What does the binder have to cover here? The target is the small subunit of exodeoxyribonuclease 7 from Desulfobacteraceae, and the covered surface belongs to two helices joined by a short loop. Much of it is greasy, built from leucine, isoleucine, valine, phenylalanine and methionine, with charged side chains among them.

The target sequence: MPRKKTFESTLMQLEEIVRELESGTLTLEESIKKFETGMACSKYCLQTLDKTEKKITLLMKDSQGDLVEEPFNHES

The first helix offers Phe7, Leu11, Leu14, Val18 and Leu21, with the acids Glu15 and Glu22 beside them. The loop brings Gly24, Leu26 and Thr27. The second helix offers Leu28, Ile32, Phe35, Met39, Leu46 and Leu49, plus the basic Lys43.

The binder is a 72-residue minibinder, and this is where it begins: MIKLLKRIYSLIFRMALKVVEKVLKERGEGPKKKDPKIEEVSREIERIIERPEDNSESMVDKISEVIKKVIN

In silico complex, binder last:
Amino acid sequence: MPRKKTFESTLMQLEEIVRELESGTLTLEESIKKFETGMACSKYCLQTLDKTEKKITLLMKDSQGDLVEEPFNHES
Amino acid sequence: MIKLLKRIYSLIFRMALKVVEKVLKERGEGPKKKDPKIEEVSREIERIIERPEDNSESMVDKISEVIKKVIN
Repeated sequence: MPRKKTFESTLMQLEEIVRELESGTLTLEESIKKFETGMACSKYCLQTLDKTEKKITLLMKDSQGDLVEEPFNHES
Repeated sequence: MIKLLKRIYSLIFRMALKVVEKVLKERGEGPKKKDPKIEEVSREIERIIERPEDNSESMVDKISEVIKKVIN
């Protein structure tokens, strides 16, 4: 089985699409199709970052209520 | 995380403008140094990216709609 789509591989795909569009070698129809694929990649990357940001924000909110120091000094 | 967001927005911006440029070229308008249509689209996309959005999906959808209007 090919590897599952990941944030990193999707971002690399988006960058490649941008390079192809900037190369000037695509027809208009090809450019529109690549754009649609690129926007889907962008959406996936942004959704993934949004999910990660929520996790980080929740951890920071918990820390703000509990922490007076840096997180890794809890034992000291 | 903000740096990754900026990078992704930059990539979106670049591909959207390149598509607009291609559309204008195919319709015989051709890109100019300061093509008013390209600058107008550029500013619209920047407004979408810079706004405090509820979610990233709405932003992508809004940019897609801007480009569809240019394509049509």

Its helix 1 touches both target helices and the loop between them, while its helix 3 lies along the target's second helix. Nothing here is measured in a laboratory: the structures are computed, and each effect is called from how a structure prediction model scores the interface. The best design so far is the incumbent, and each new design is built on it. Only a design predicted to do better takes its place.

## Lys18, Ile67 and Ile71

Does predicted binding rise after K18T/I67V/I71V, one replacement on the binder's helix 1 and two on its helix 3? No, it stays flat, and the starting design remains the incumbent. Lys18 lies against the target's Leu21 and Glu22; the shorter Thr18 keeps only Leu21. Val67 still meets Phe35, and Val71 still meets Ile32. The likely reason is that valine, though smaller than isoleucine, is just as greasy, so the helix 3 contacts survive.

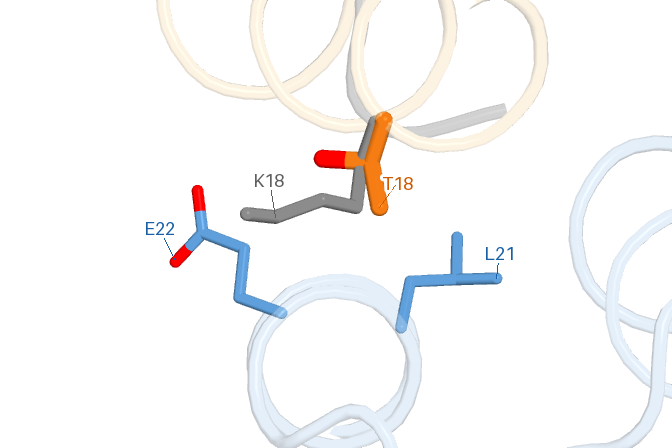
K18T beside the target's Leu21 and Glu22, with the old side chain in gray, the new one in orange and the target's residues in blue. Each close-up shows one of several predicted models, with close polar atoms joined by dashes; the description keeps to bonds found in a majority of the models.

## Lys18 and Ser56

How would you rate K18T/S56G, which pairs the same threonine with a glycine on helix 3: helps, hurts or neutral? Neutral, by prediction, so the incumbent stays. Thr18 again gives up Glu22. Ser56 rests on the target's Leu46, and Gly56, with no side chain, hardly reaches it. Elsewhere, the binder's Glu57 gains a salt bridge with Lys43, while Met1 loses Leu49. Perhaps these small gains and losses offset one another.

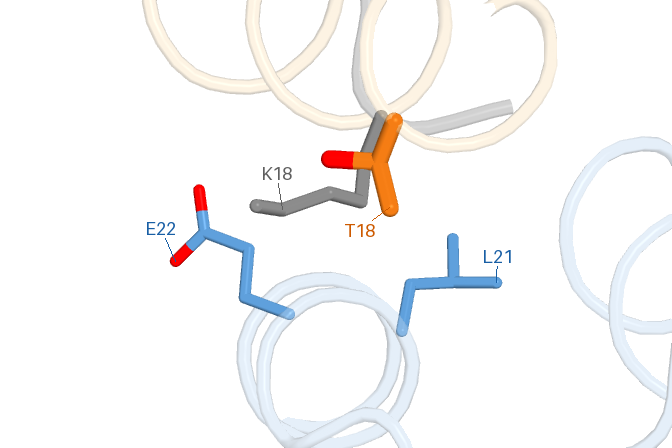
K18T, here made together with S56G, next to the target's Leu21 and Glu22.

## Arg7, Lys22 and Asp61

A quick check on R7M/K22R/D61E, two replacements on helix 1 and one on helix 3: gain, loss or wash? A wash in predicted binding, and the incumbent is kept. Arg7 forms a salt bridge with the target's Glu15; the uncharged Met7 cannot, and turns to Leu11 instead. Arg22 does all that Lys22 did, its side chain hydrogen-bonding to the backbone of Leu26. Glu61 keeps its negative charge but nearly loses Lys43. It seems this interface can spare some charge pairing.

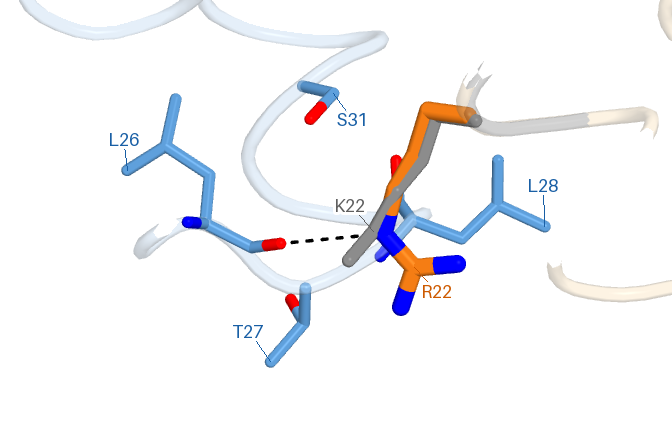
K22R near the target's Leu26, Thr27, Leu28 and Ser31.

## Arg14, Glu26 and Ser56

After R14L/E26Y/S56P, does the binder hold the target more or less avidly? Apparently neither; predicted binding looks unchanged, and the incumbent stands. On helix 1, Arg14 touches Val18 and forms a salt bridge with Glu22. Leu14 keeps the first and loses the second. Tyr26 still meets Leu28, as Glu26 does, and on helix 3 Pro56 still meets Leu46. The greasy contact left at position 14 may help to cover the lost charge pair.

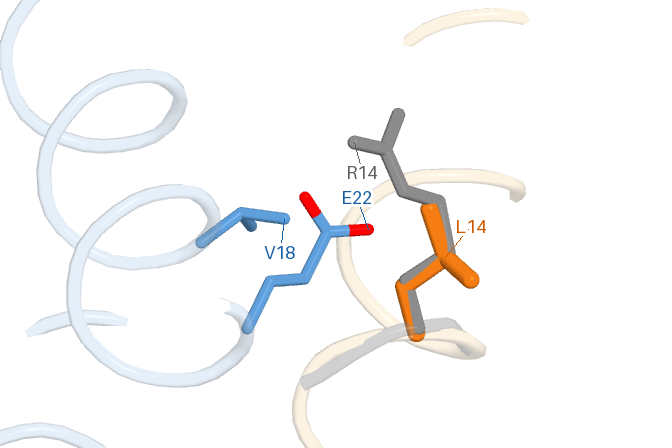
R14L facing the target's Val18 and Glu22.

## Leu4 and Ile63

Does predicted binding rise after L4W/I63R, one replacement near the start of helix 1 and one in helix 3? No, it falls, and by a wide margin, so the incumbent stays. Leu4 sits against the target's Phe7 and Leu49, and Ile63 against Met39. With both replaced, the model no longer places the binder reliably, so there are no new contacts to read. A charged arginine facing greasy Met39 is a plausible problem, but the two replacements come together and the blame can't be divided.

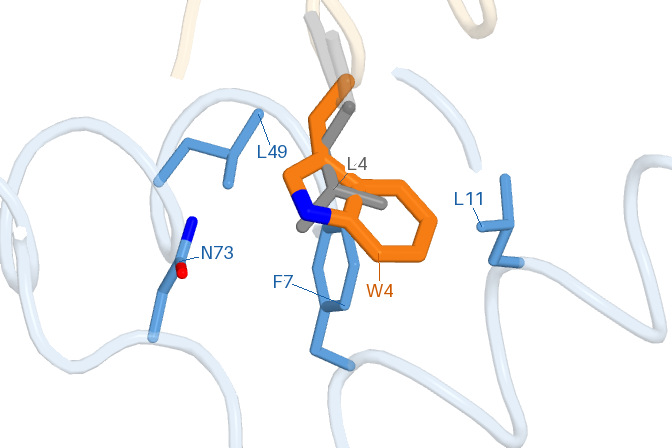
L4W with the target's Phe7, Leu11, Leu49 and Asn73.

## Met1, Arg7 and Glu26

Rate M1S/R7K/E26V, which changes the leading loop and both ends of helix 1: helps, hurts or neutral? It helps, according to the prediction, and this design becomes the incumbent. Ser1 gives up Met1's contacts with the target's Leu49 and Thr52 and only brushes Glu53. Lys7 keeps the salt bridge with Glu15 and lies more closely along it. Val26 still covers Leu28. Valine probably suits that leucine better than a charged glutamate does, though nothing here separates the three effects.

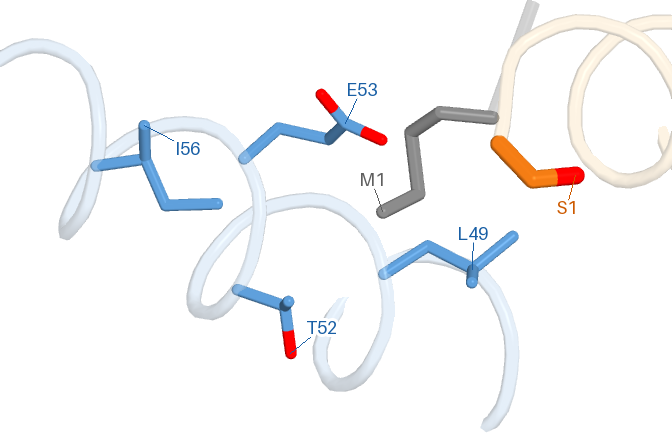
M1S with the target's Leu49, Thr52, Glu53 and Ile56.

## Ile8 and Met15

A quick check on I8L/M15Y, both on helix 1: gain, loss or wash? A loss, and a large one in the prediction; the incumbent stays. Ile8 rests on the target's Cys45 and Leu46. Met15 is the busiest residue of the binder, reaching Leu14, Val18, Leu21, Phe35, Gly38 and Met39 across both target helices. After the change, the binder's position can't be trusted, so the new contacts are unknown. Tyrosine brings a polar hydroxyl into very greasy surroundings, which may be part of the trouble, but I8L is not cleared.

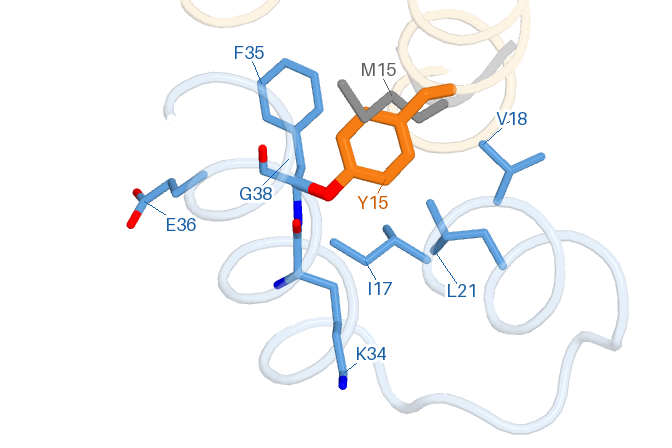
M15Y among target residues including Val18, Leu21, Phe35 and Gly38.

## Met15, Lys18 and Val60

After M15V/K18D/V60S, does the binder hold the target more or less avidly? Far less avidly, the model predicts, and the incumbent is kept. Met15 has the broad set of contacts we just saw, Lys18 lies by Leu21 and Glu22, and Val60 on helix 3 touches Met39 and Lys43. Once more there is no dependable placement to compare. One suspect is Asp18, whose negative charge would sit near the target's negative Glu22. The smaller Val15 and the polar Ser60 remain suspects too.

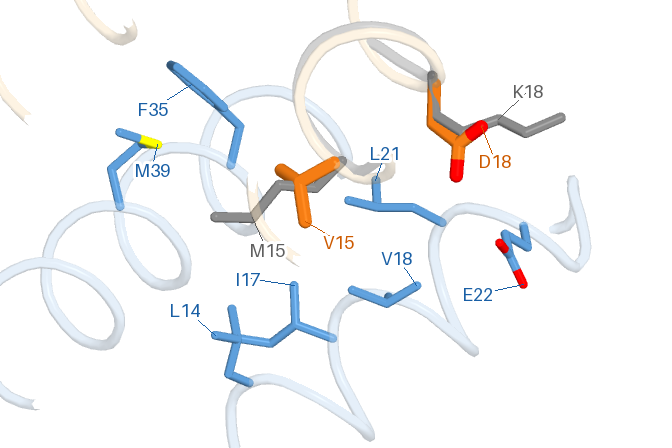
M15V and K18D with target residues including Leu14, Leu21, Glu22, Phe35 and Met39.

## Ile8 and Tyr9

Does predicted binding rise after I8V/Y9F, two neighbors on helix 1? No, it stays flat, and the incumbent stands. Val8 keeps Ile8's contacts with the target's Cys45 and Leu46 and adds Ser42. Phe9 stays on Leu46, just as Tyr9 does. Valine is still greasy and phenylalanine still aromatic, so it makes sense that little changes. Tyrosine's hydroxyl does not appear to be essential here.

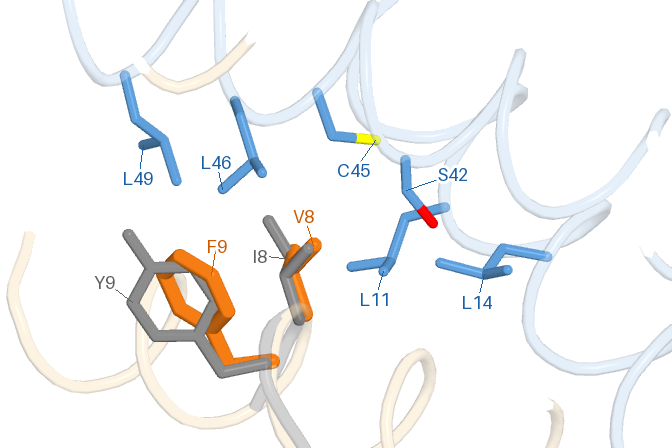
I8V and Y9F near target residues including Ser42, Cys45 and Leu46.

## Lys18 and Ser56 again

Rate K18W/S56I, a large aromatic on helix 1 and a greasy side chain on helix 3: helps, hurts or neutral? It hurts, in the model's estimate, and the incumbent stays. Yet look at the contacts. Trp18 keeps the target's Leu21 and Glu22 and adds Gly24; Ile56 keeps Leu46 and adds Gln47 and Asp50. Nothing is lost at either position, so the contacts don't explain the drop. More touching is not always better predicted binding.

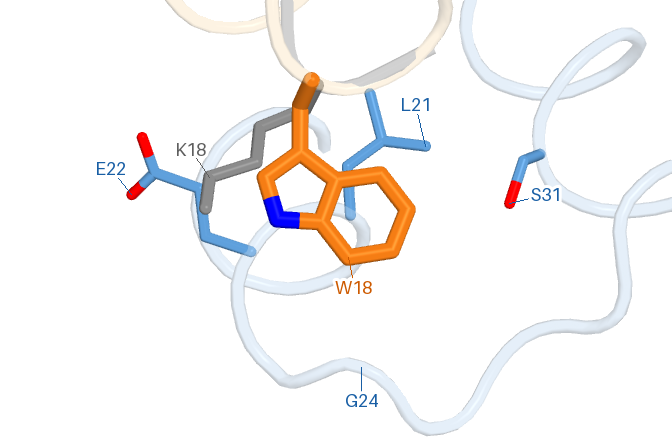
K18W beside the target's Leu21, Glu22, Gly24 and Ser31.

## Asn55 and Ser56

A quick check on N55S/S56G, where the loop runs into helix 3: gain, loss or wash? A wash, as predicted, so the incumbent is unchanged. Neither Asn55 nor Ser55 has a lasting contact with the target. Gly56 all but loses Leu46, as it does in the earlier glycine design, while Val60 picks up Ser42. The serine's contact with Leu46 is probably worth little.

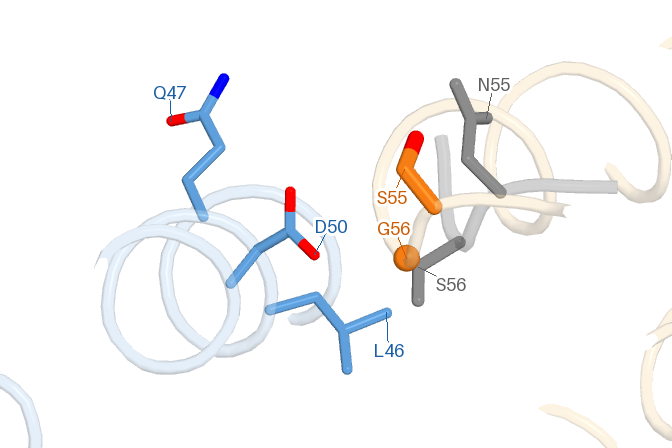
N55S and S56G by the target's Leu46, Gln47 and Asp50.

## Leu5 and Tyr9

After L5V/Y9H, both on helix 1, does the binder hold the target more or less avidly? More avidly, it seems from the prediction, and this design becomes the incumbent. Leu5 only grazes the target's Leu46 and Leu49, whereas the smaller Val5 settles against Leu46. His9 keeps Tyr9's contact with that same leucine. The firmer contact at position 5 may contribute, but the change is small, and the two replacements are never tried apart.

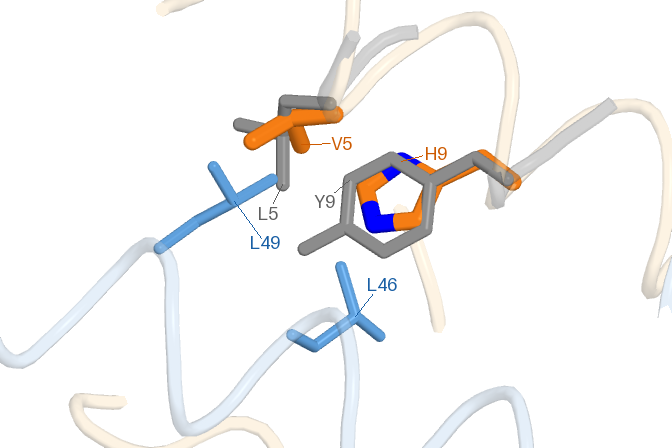
L5V and Y9H close to the target's Leu46 and Leu49.

## Arg14, Ala16 and Asp61

Does predicted binding rise after R14E/A16L/D61H, two replacements on helix 1 and one on helix 3? No, it falls steeply, and the incumbent stays. Arg14 pairs with the target's Glu22, Ala16 just grazes Phe35, and Asp61 pairs with Lys43. The new design has no trustworthy placement. Glu14 would put a negative charge where Arg14 meets a negative Glu22, a likely source of repulsion. The uncharged Leu14 was tolerated in its own design, which fits, but the other two replacements may matter as well.

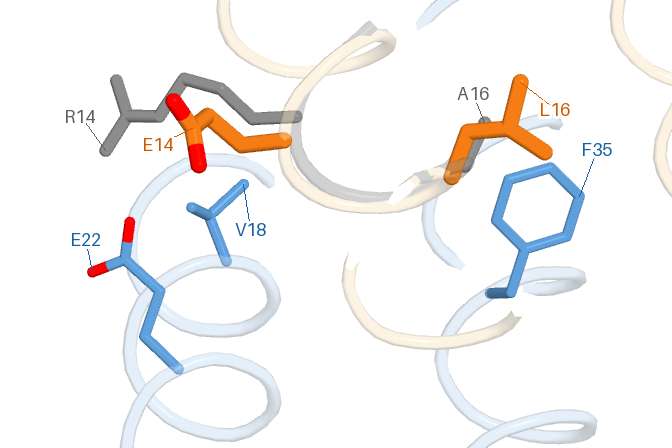
R14E and A16L with the target's Val18, Glu22 and Phe35.

## Arg51 and Val60

Rate R51D/V60L, one replacement in the loop before helix 3 and one within that helix: helps, hurts or neutral? It helps, the model predicts, and this design is the new incumbent. Position 51 has no steady contact with the target before or after. Leu60 keeps Val60's contacts with Met39 and Lys43 and adds Ser42, as a longer greasy side chain plausibly can. Some contacts go: Ile12 loses Met39, and Met15 loses Val18. Asp51 may still play a part that contacts don't show.

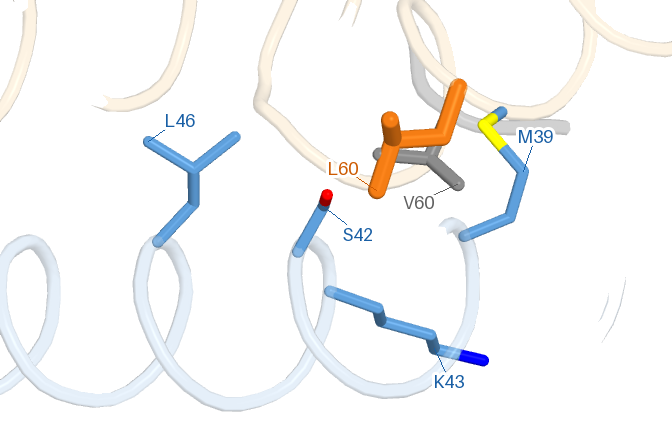
V60L against the target's Met39, Ser42, Lys43 and Leu46.

## Lys3 and Ser64

A quick check on K3M/S64T, at the start of helix 1 and in helix 3: gain, loss or wash? A wash in predicted binding, and the incumbent is kept. Neither Lys3 nor Met3 holds on to the target. Ser64 skims Met39, and Thr64 does the same. With so little contact before or after, an unchanged prediction is unsurprising.

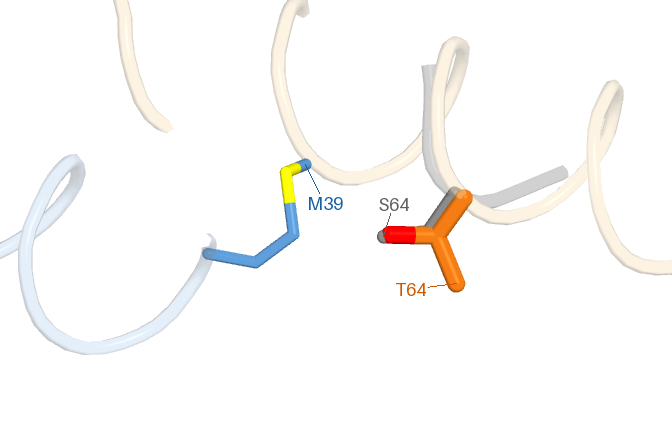
S64T near the target's Met39.

## Val23 and Ile71

After V23L/I71L, one replacement on helix 1 and one near the end of helix 3, does the binder hold the target more or less avidly? Less avidly, it seems from the model, so the incumbent stays. Leu23 keeps Val23's contact with the target's Leu28. Leu71, however, loses Ile32, which Ile71 touches. Leucine is as greasy and as large as isoleucine but differently branched, so shape may matter here. Val71, branched like isoleucine, kept that contact.

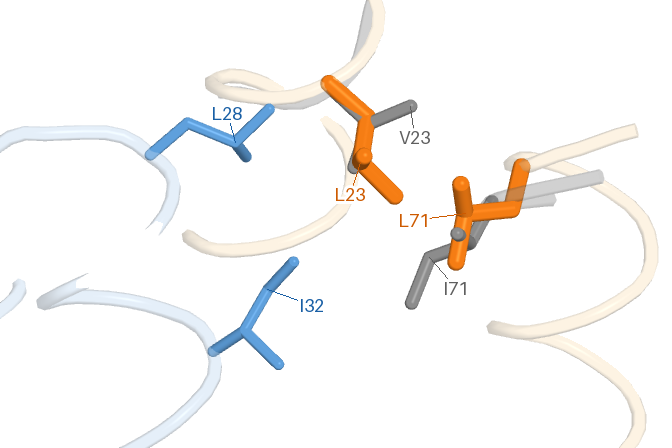
V23L and I71L beside the target's Leu28 and Ile32.

## Ile12, Lys18 and Glu57

Does predicted binding rise after I12V/K18M/E57W? No, it falls, and the incumbent stands. On helix 1, Val12 has a weaker hold on the target's Ser42 than Ile12, while Met18 keeps Leu21 and Glu22. On helix 3, Glu57 forms a salt bridge with Lys43; Trp57 has no charge to offer and only skims Leu46. Asp61 takes up a salt bridge with Lys43, but His9 loses Leu46. The lost charge at position 57 may count, though the three changes can't be separated.

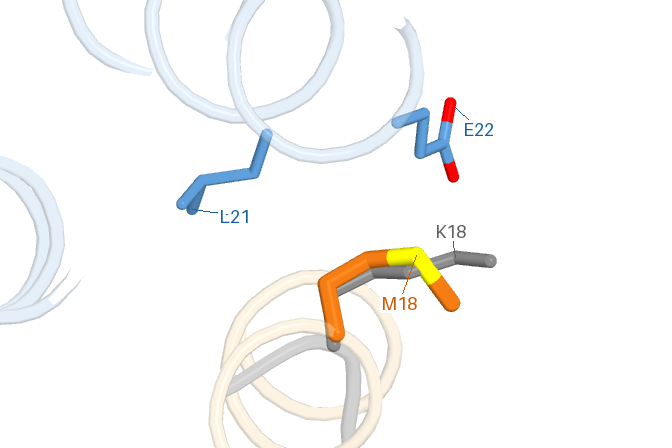
K18M with the target's Leu21 and Glu22.

## What this surface asks for

Which design is best overall? The one carrying M1S/L5V/R7K/Y9H/E26V/R51D/V60L, predicted to bind far better than the starting design, with its interface modelled confidently. Whether it really binds is unknown.

The final sequence: SIKLVKKIHSLIFRMALKVVEKVLKVRGEGPKKKDPKIEEVSREIERIIEDPEDNSESMLDKISEVIKKVIN

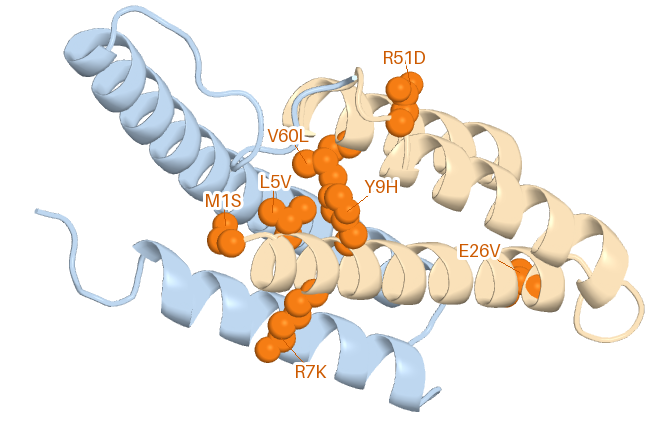
The whole final complex, with the target in pale blue, the binder in pale orange and the side chains that differ from the start as orange spheres.

So what do the predictions favor? First, a greasy seam along helix 1. Leu4, Ile8, Leu11, Met15, Val19 and Val23 meet the target's greasy residues, and Val5 and Val26 join them in the best design. Met15 deserves the most care: both designs that replace it fall far, though always with other changes alongside. Position 8 accepts valine.

Second, a matching seam on helix 3. Leu60, Ile63, Ile67 and Ile71 cover Met39, Phe35 and Ile32. Valine is tolerated at 67 and 71, while leucine at 71 loses its contact in a weaker design. Arginine at 63 and serine at 60 appear only in designs that fall far, so polar or charged side chains look risky there.

Third, charge that complements the target. Lys7 and Arg14 face Glu15 and Glu22, and Glu57 faces Lys43. Losing a pair can be tolerated, as Met7 and Leu14 show. Reversing the charge looks more dangerous: Asp18 and Glu14, both near Glu22, belong to designs that collapse, though never alone. At position 22, lysine and arginine both hold the backbone of Leu26.

Finally, don't count on bulk. At position 18, threonine is neutral, while tryptophan and methionine sit in weaker designs despite keeping their contacts. At 56, glycine and proline cost little, and the larger isoleucine appears only in a weaker design. The predictions favor a snug, greasy fit with well-placed charge over simply touching more of the target.